# Designing a minibinder against an SMI1/KNR4 family protein

The target is an SMI1/KNR4 family protein from Gammaproteobacteria, possibly a single domain of it.

Target sequence: MRSFKSPEDLKSFPSDHPAKPLLTELVNGLTTFEGYDPDADGWVVLIDEGDIDKPLIDLWDDWTLLDVPWEGVMKVDGFYEVIFLANNQFGIVFVVPIQPWLPPHYRSALEEHLDP

The starting design, a 65-residue minibinder: RAESELFLFFLAAQSGGNPELFAAYMDAYEEIVENNEDGDGELSPEEIRELFRLFAKIKEEFRQQ

Backbone model:
Amino acid sequence: MRSFKSPEDLKSFPSDHPAKPLLTELVNGLTTFEGYDPDADGWVVLIDEGDIDKPLIDLWDDWTLLDVPWEGVMKVDGFYEVIFLANNQFGIVFVVPIQPWLPPHYRSALEEHLDP
Amino acid sequence: RAESELFLFFLAAQSGGNPELFAAYMDAYEEIVENNEDGDGELSPEEIRELFRLFAKIKEEFRQQ
Repeated sequence: MRSFKSPEDLKSFPSDHPAKPLLTELVNGLTTFEGYDPDADGWVVLIDEGDIDKPLIDLWDDWTLLDVPWEGVMKVDGFYEVIFLANNQFGIVFVVPIQPWLPPHYRSALEEHLDP
Repeated sequence: RAESELFLFFLAAQSGGNPELFAAYMDAYEEIVENNEDGDGELSPEEIRELFRLFAKIKEEFRQQ
């Protein structure tokens, strides 16, 4: 899975990837935020096909996306945005493509959060 | 760092640099916080879910323009 903390992280990301427009929007928003510091505020993580059952990188060795206590979920342009705020320390926006490879139980959990 | 400050990073990201969208997010957030009569700025789980539902609705409305 891939973390995006600055426009620099977008430069190496494939321009034909379906998530590139949303990731660019989110990072552009963050960089216009006065005083933005990703280590103190938060960043964006792409959960792509190979990542869905893997531990979240560098944060929790045994946690998957479903183990995270989400603050909220939004559905934007064929993606889920899953919001996690780590106990007043930092935040993460997980970007999850709505694709056939997304396991049904992940999709059900995310859709339930949208409309319980 | 306070929960309200962490929401600012998220709202900035969701705005994509669009100041009208950011202002709309801020208005919705501030209204819910002002209606929290406990006075410490701590939102209930239900208030947080309503807030994110409003954020998604606001973003979709702006994208329809």

The site on the target combines a helix and loop bearing Leu26, Leu30 and Phe33 with strands bearing Met74, Ile83, Leu85 and Val93. Alongside this hydrophobic surface lie the acidic Glu25, Asp41, Glu71, Asp77 and Glu81. The binder meets it mainly through its first and third helices.

Every structure and binding effect here is computed rather than measured, and could be mistaken. Each design adds mutations to the current lead, the best binder so far.

1. Phe9 to Met, Ala13 to Tyr and Lys59 to Tyr versus the starting design: predicted to be much weaker. In the original, Phe9 lies against target Leu30 and Val93, Ala13 meets target Leu26 and Leu30, and Lys59 forms salt bridges with target Glu25 and Glu81. The variant has no reliable placement, so lost aromatic packing, crowding and lost charge are only possible causes.

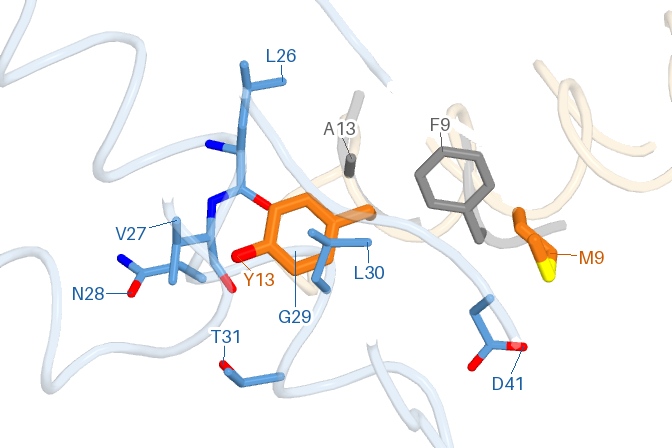
Phe9 to Met and Ala13 to Tyr, overlaid on the earlier pose near target Leu26 and Leu30, with old side chains gray, new ones orange and target residues blue. These views use one predicted model apiece and draw its polar contacts as dashes; a bond that most other predictions lack is treated as absent in the text.

2. With Gly16 to Ala and Phe52 to Leu, predicted binding suffers badly. Gly16, in a loop, only grazes the target helix, while Phe52, in the third helix, covers target Glu71, Gly72 and Ile83. No convincing complex emerges. The loop may need glycine's flexibility, or leucine may fit poorly where a flat ring lay.

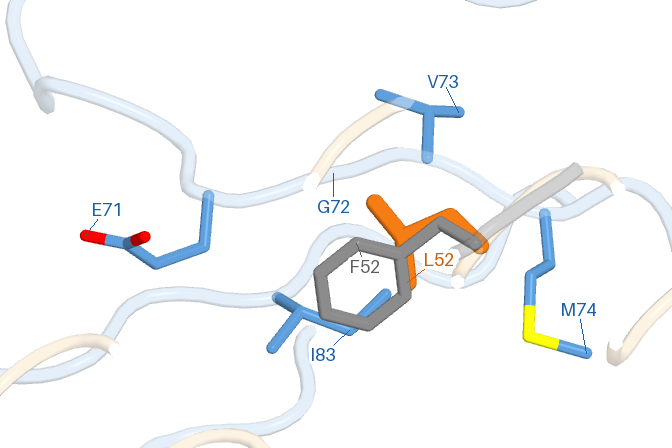
Phe52 to Leu, overlaid on the earlier pose near target Glu71, Gly72 and Ile83.

3. The expected outcome of Leu8 to Phe, Ala13 to Leu, Ser15 to Tyr and Phe55 to Arg is a large loss of binding. The first three add bulk facing the target's Leu26 to Phe33 stretch, and the last puts a charge where a ring touched target Met74. Either change could disrupt packing, but the new contacts are uncertain.

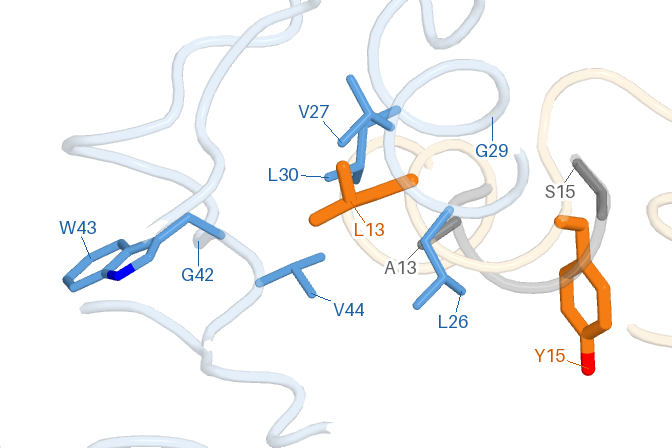
Ala13 to Leu and Ser15 to Tyr, overlaid on the earlier pose near target Leu26, Gly29 and Leu30.

4. Modelled binding with Glu3 to Val and Ala12 to His holds about level, and the current lead stays. His12 keeps alanine's contact with target Phe33, reaches target Thr32 and hydrogen bonds to the backbone of target Gly29. Val3 removes a like charge near target Glu71 but loses a hydrogen bond to target Asn88, and binder Arg1 lets go of target Ala40 and Asp41. Gains and losses may cancel.

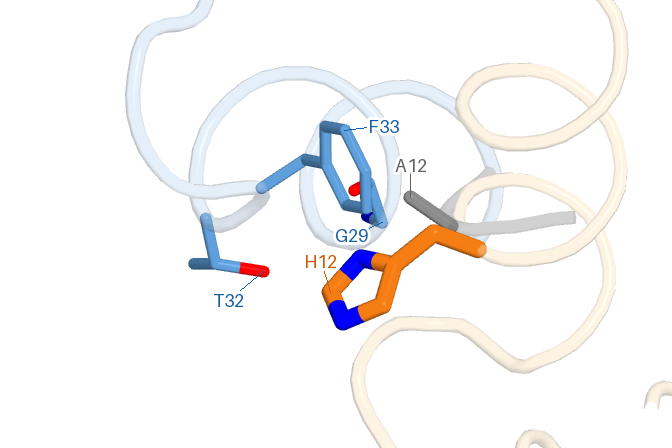
Ala12 to His beside target Gly29, Thr32 and Phe33.

5. Here's my read on Ala12 to His with Ala13 to Met: probably a gain in predicted affinity. His12 makes the same contacts as in the previous design. Met13 still touches target Leu26 and Leu30 but also extends to target Val93, suggesting that its flexible chain fills hydrophobic space alanine cannot reach. Neither mutation is tested alone, and both carry forward into the new lead.

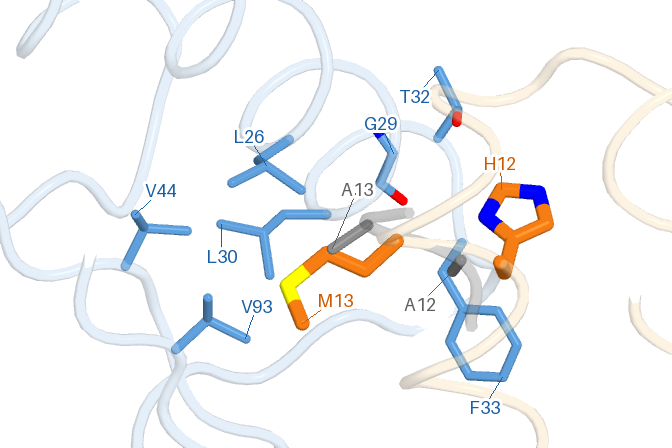
Ala12 to His and Ala13 to Met among target Leu26, Leu30, Phe33 and Val93.

6. Lys59 to Met and Arg63 to His versus the current lead: computed to be far weaker. These third-helix positions face an acidic patch, where Lys59 pairs with target Glu25 and Glu81, and Arg63 with target Glu25 and Asp77. Methionine is neutral and histidine mostly so, which plausibly explains why the variant finds no settled position.

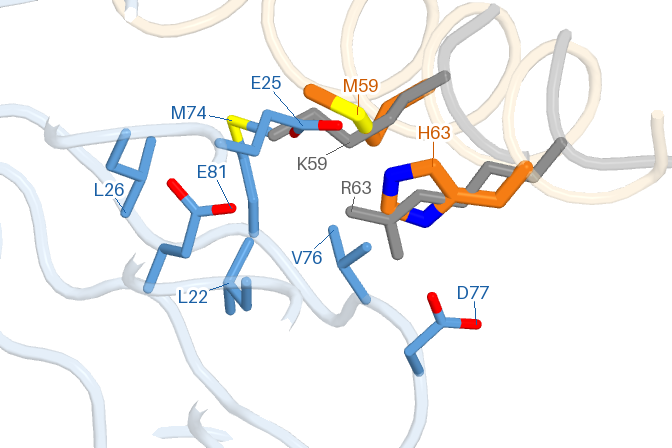
Lys59 to Met and Arg63 to His, overlaid on the earlier pose near target Glu25, Asp77 and Glu81.

7. As for His12 to Glu and Gln14 to Arg, predicted binding suffers severely. Glutamate gives up the ring resting on target Phe33 and cannot ordinarily donate a hydrogen bond to target Gly29. Gln14 touches target Met74 and bonds to target Glu81, so arginine looks attractive by charge, though it may be too long. Without a dependable structure, the cause stays open.

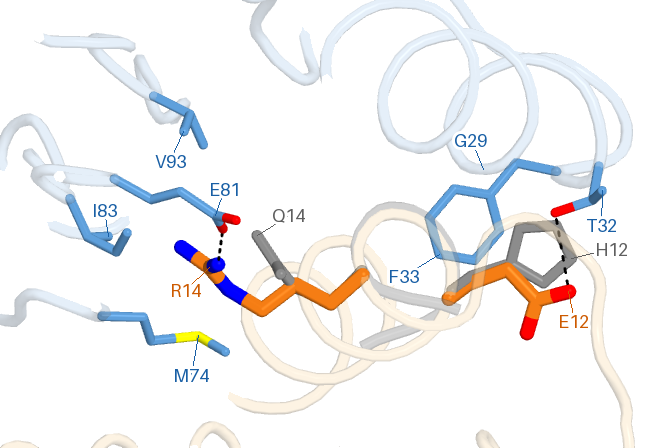
His12 to Glu and Gln14 to Arg with target Gly29, Phe33, Met74 and Glu81.

8. The modelled outcome of Phe9 to His and Gly16 to Val is a steep loss of binding. In the current lead, Phe9 nestles among target Leu30, Phe33, Tyr36 and Asp41. Histidine may be too polar there, and branched valine may strain the binder's loop. How this variant would sit on the target is unresolved.

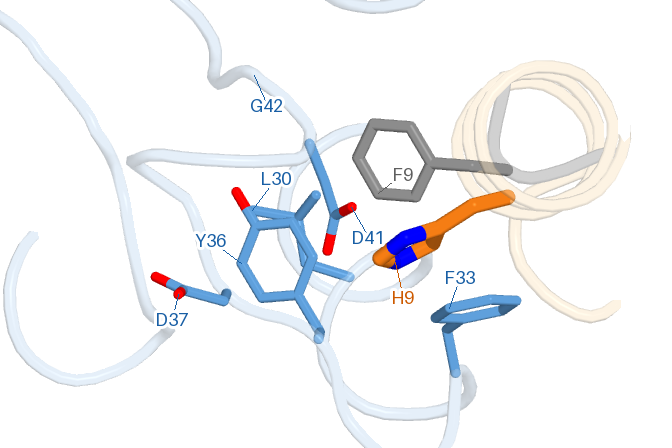
Phe9 to His among target Leu30, Phe33, Tyr36 and Asp41.

9. Predicted binding with Glu3 to Leu, Phe9 to Ala, Gly17 to Gln and Phe52 to Gln worsens sharply. Glu3 and Gly17 only brush the target, whereas both phenylalanines are well packed against it. Losing those rings is the likeliest explanation, although no trustworthy complex is available to support it.

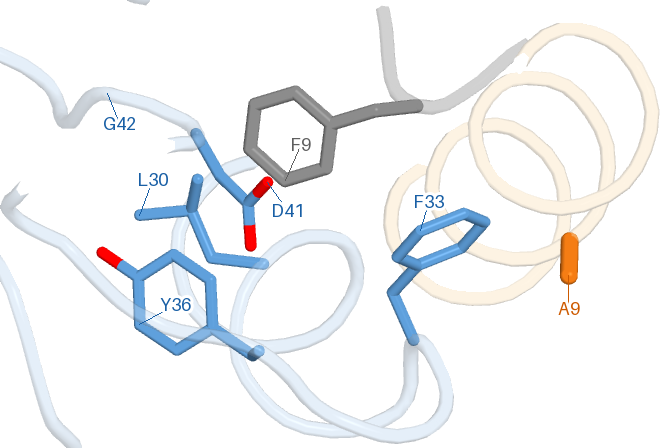
Phe9 to Ala, overlaid on the earlier pose near target Leu30, Phe33 and Tyr36.

10. My read on Glu3 to Ala and Arg53 to Ser: probably no real difference in computed affinity. Glu3 was hardly touching target Asn88, and Arg53 was hydrogen bonded to the backbone of target Leu114. Neither replacement keeps a lasting contact, so those interactions appear dispensable. The current lead is unchanged.

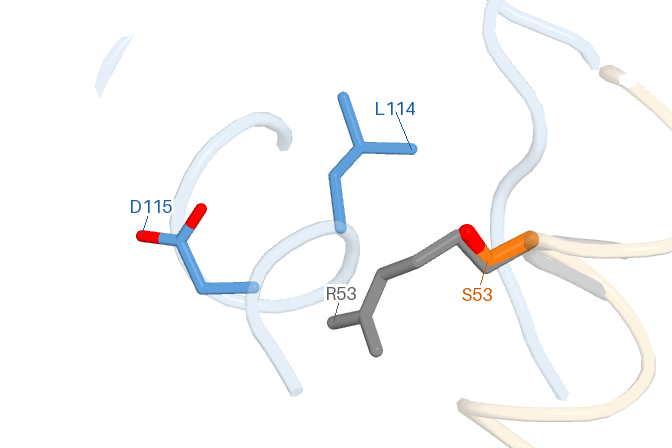
Arg53 to Ser near target Leu114 and Asp115.

11. Glu20 to Arg, Pro45 to Lys, Lys57 to Arg and Lys59 to Arg versus the current lead: predicted to be stronger. Only position 59 steadily touches the target, and arginine there keeps target Val76 and Glu81 as partners while dropping the bridge to target Glu25. Elsewhere, binder Leu8 gains contact with target Phe33, and binder Gln14 loses its bond to target Glu81. These contacts don't clearly explain the gain, though extra positive charge may suit an acidic target. All four mutations carry forward.

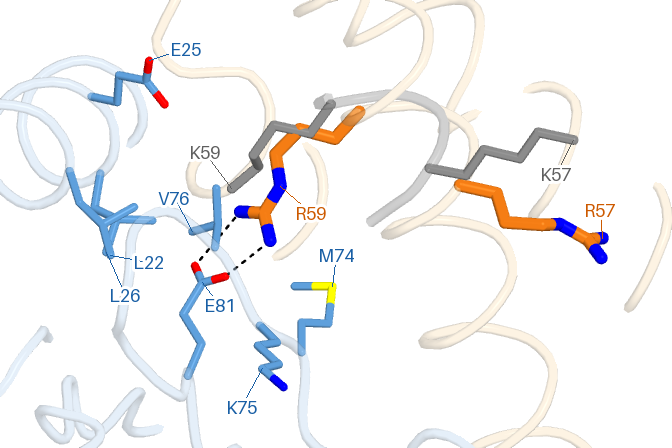
Lys59 to Arg and Lys57 to Arg, shown with target Glu25, Val76 and Glu81.

12. With Leu6 to Met, Phe10 to Ile and Phe55 to Ile, predicted binding improves. Met6 keeps leucine's neighbours, target Leu85, Asn88, Gln89 and Phe90. Ile10 retains target Leu85 and Gly91 but gives up target Ile83 and Val93, while Ile55 rests against target Met74, which Phe55 only skims in the current lead. Smaller side chains may let the helices seat better, though no single mutation can take the credit. This design becomes the current lead.

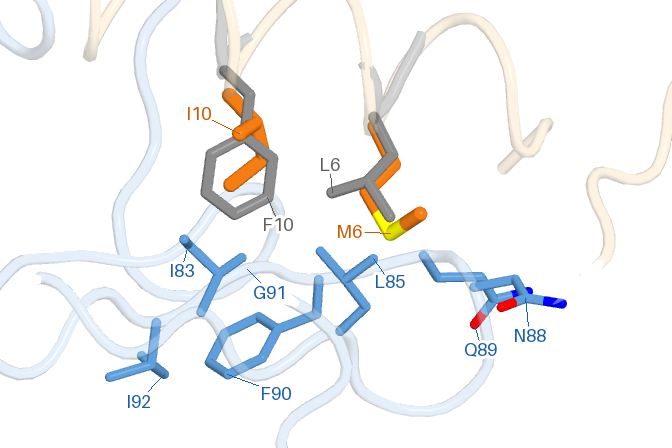
Leu6 to Met and Phe10 to Ile beside target Leu85, Asn88, Phe90 and Gly91.

13. The expected outcome of Phe9 to Met, Gln14 to Leu and Arg20 to Lys is a loss of binding. Met9 still meets target Leu30, Phe33 and Asp41, but no longer target Tyr36 or Gly42, and binder Arg1 loses its bonds to target Ala40 and Gln89. Leu14 stays on target Met74, and position 20 remains off the interface. Thinner packing at position 9 is a reasonable suspect.

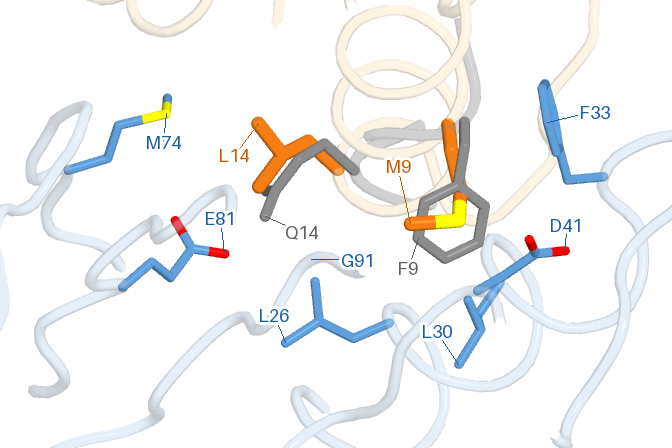
Phe9 to Met and Gln14 to Leu with target Leu30, Phe33, Asp41 and Met74.

14. Computed binding with Phe52 to Trp and Arg59 to Glu worsens greatly. Tryptophan may be too large for phenylalanine's place against target Gly72, Met74 and Ile83. Glutamate would turn the salt bridge with target Glu81 into a repulsion. Both are inferences, since the variant cannot be placed reliably.

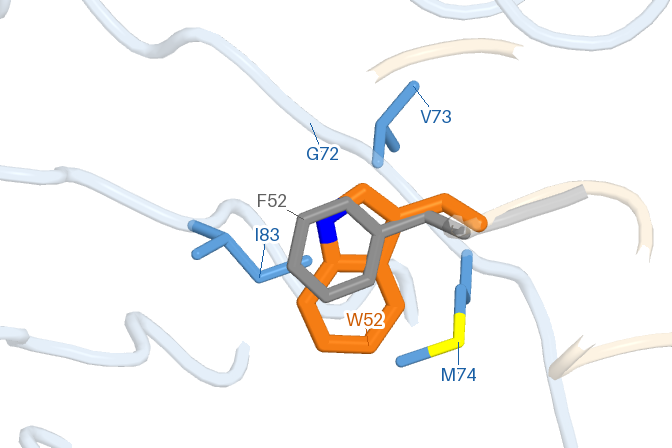
Phe52 to Trp, overlaid on the earlier pose near target Gly72, Met74 and Ile83.

15. My read on Ala2 to Ile, Met6 to Arg, His12 to Asp and Arg49 to Ile: probably a large loss in predicted affinity. Arg6 gains a salt bridge to target Glu71 but abandons the packing around target Leu85 and Phe90. Asp12 bonds to target Thr32 and Phe33 instead of Gly29, Ile49 loses arginine's bonds to the backbone of target Glu112 and His113, and Ile2 makes no lasting contact. Binder Arg1 also loses its bridge to target Asp41. The new polar contacts apparently cannot repay these losses.

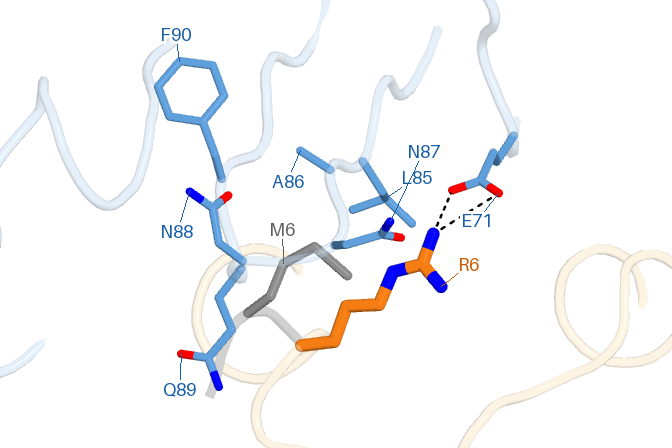
Met6 to Arg near target Glu71, Leu85 and Phe90.

16. Phe9 to Met, Gln14 to Leu and Arg49 to Gln versus the current lead: modelled as weaker. Met9 again loses target Tyr36 and Gly42, while Leu14 keeps target Met74. Gln49 only grazes target His113 and Pro116 and lacks arginine's backbone bonds. The resemblance to design 13 points toward the shared mutations, without separating them.

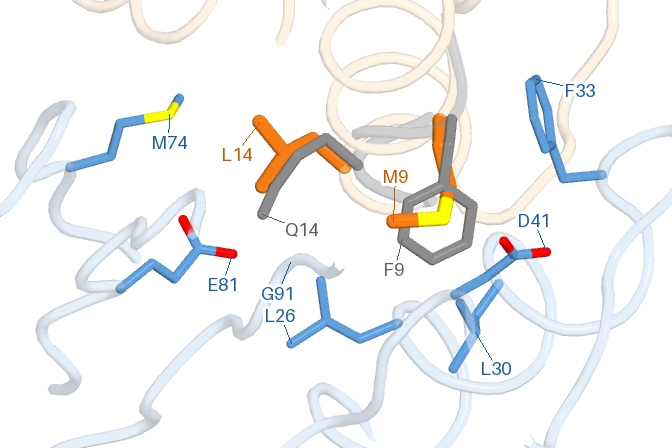
Phe9 to Met and Gln14 to Leu near target Leu30, Phe33 and Met74.

17. As for His12 to Ser, Met13 to Phe and Phe52 to Lys, predicted binding suffers heavily. Serine is probably too short to span target Gly29, Thr32 and Phe33, and a rigid ring may not follow methionine toward target Val93. Lysine would bring a charge to the greasy surface of target Met74 and Ile83. No clear bound arrangement emerges to distinguish these effects.

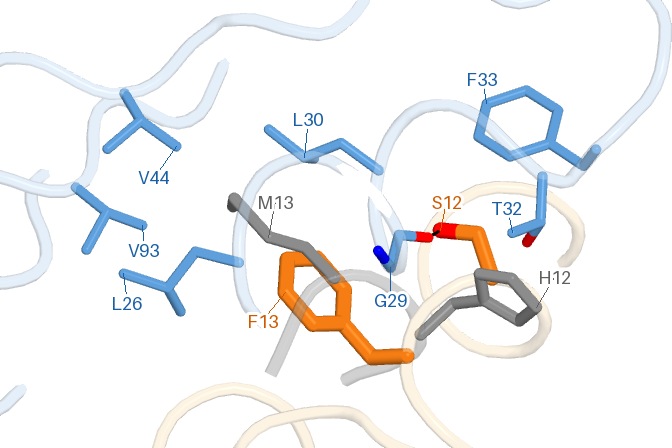
Met13 to Phe and His12 to Ser among target Leu26, Leu30, Phe33 and Val93.

The best binder overall is design 12, which accumulates the mutations of designs 5, 11 and 12. It has a confidently modelled interface and is predicted to bind far better than the starting design.

Final sequence: RAESEMFLFILHMQSGGNPRLFAAYMDAYEEIVENNEDGDGELSKEEIRELFRLIARIREEFRQQ

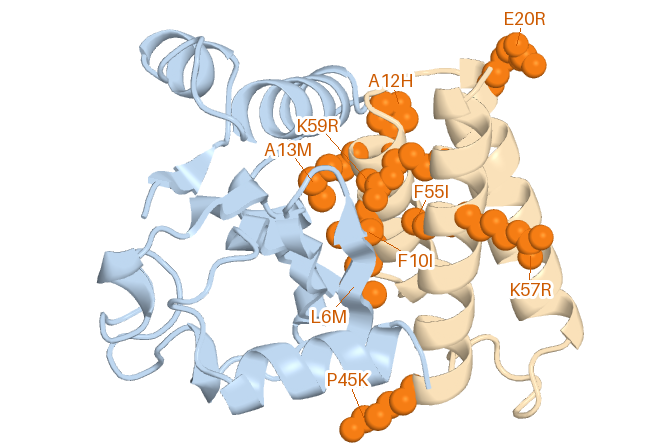
The final complex, with the target pale blue, the binder pale orange and side chains that differ from the start as orange spheres.

Against this target, the predictions favor a closely fitted hydrophobic centre. Binder Phe9 lies against target Leu30, Phe33 and Tyr36, and binder Phe52 against target Gly72, Met74 and Ile83. Every design replacing either ring fares worse, though always with other mutations present. Around them, the favored binder has methionine at 6 and 13, isoleucine at 10 and 55, and histidine at 12, where it can both pack and donate a hydrogen bond.

At the edges, the predictions favor positive side chains: binder Arg59 for target Glu81, Arg63 for target Glu25 and Asp77, Arg1 for target Asp41, and Arg49 for the target backbone at Glu112 and His113. Binder positions 3 and 53 seem tolerant. With the caution that mutations always come in groups, the results argue against removing the positive charges at 59 and 63, putting charges at 6, 52 or 55, placing an acid at 12 or an aromatic ring at 13, and replacing Gln14 or Gly16.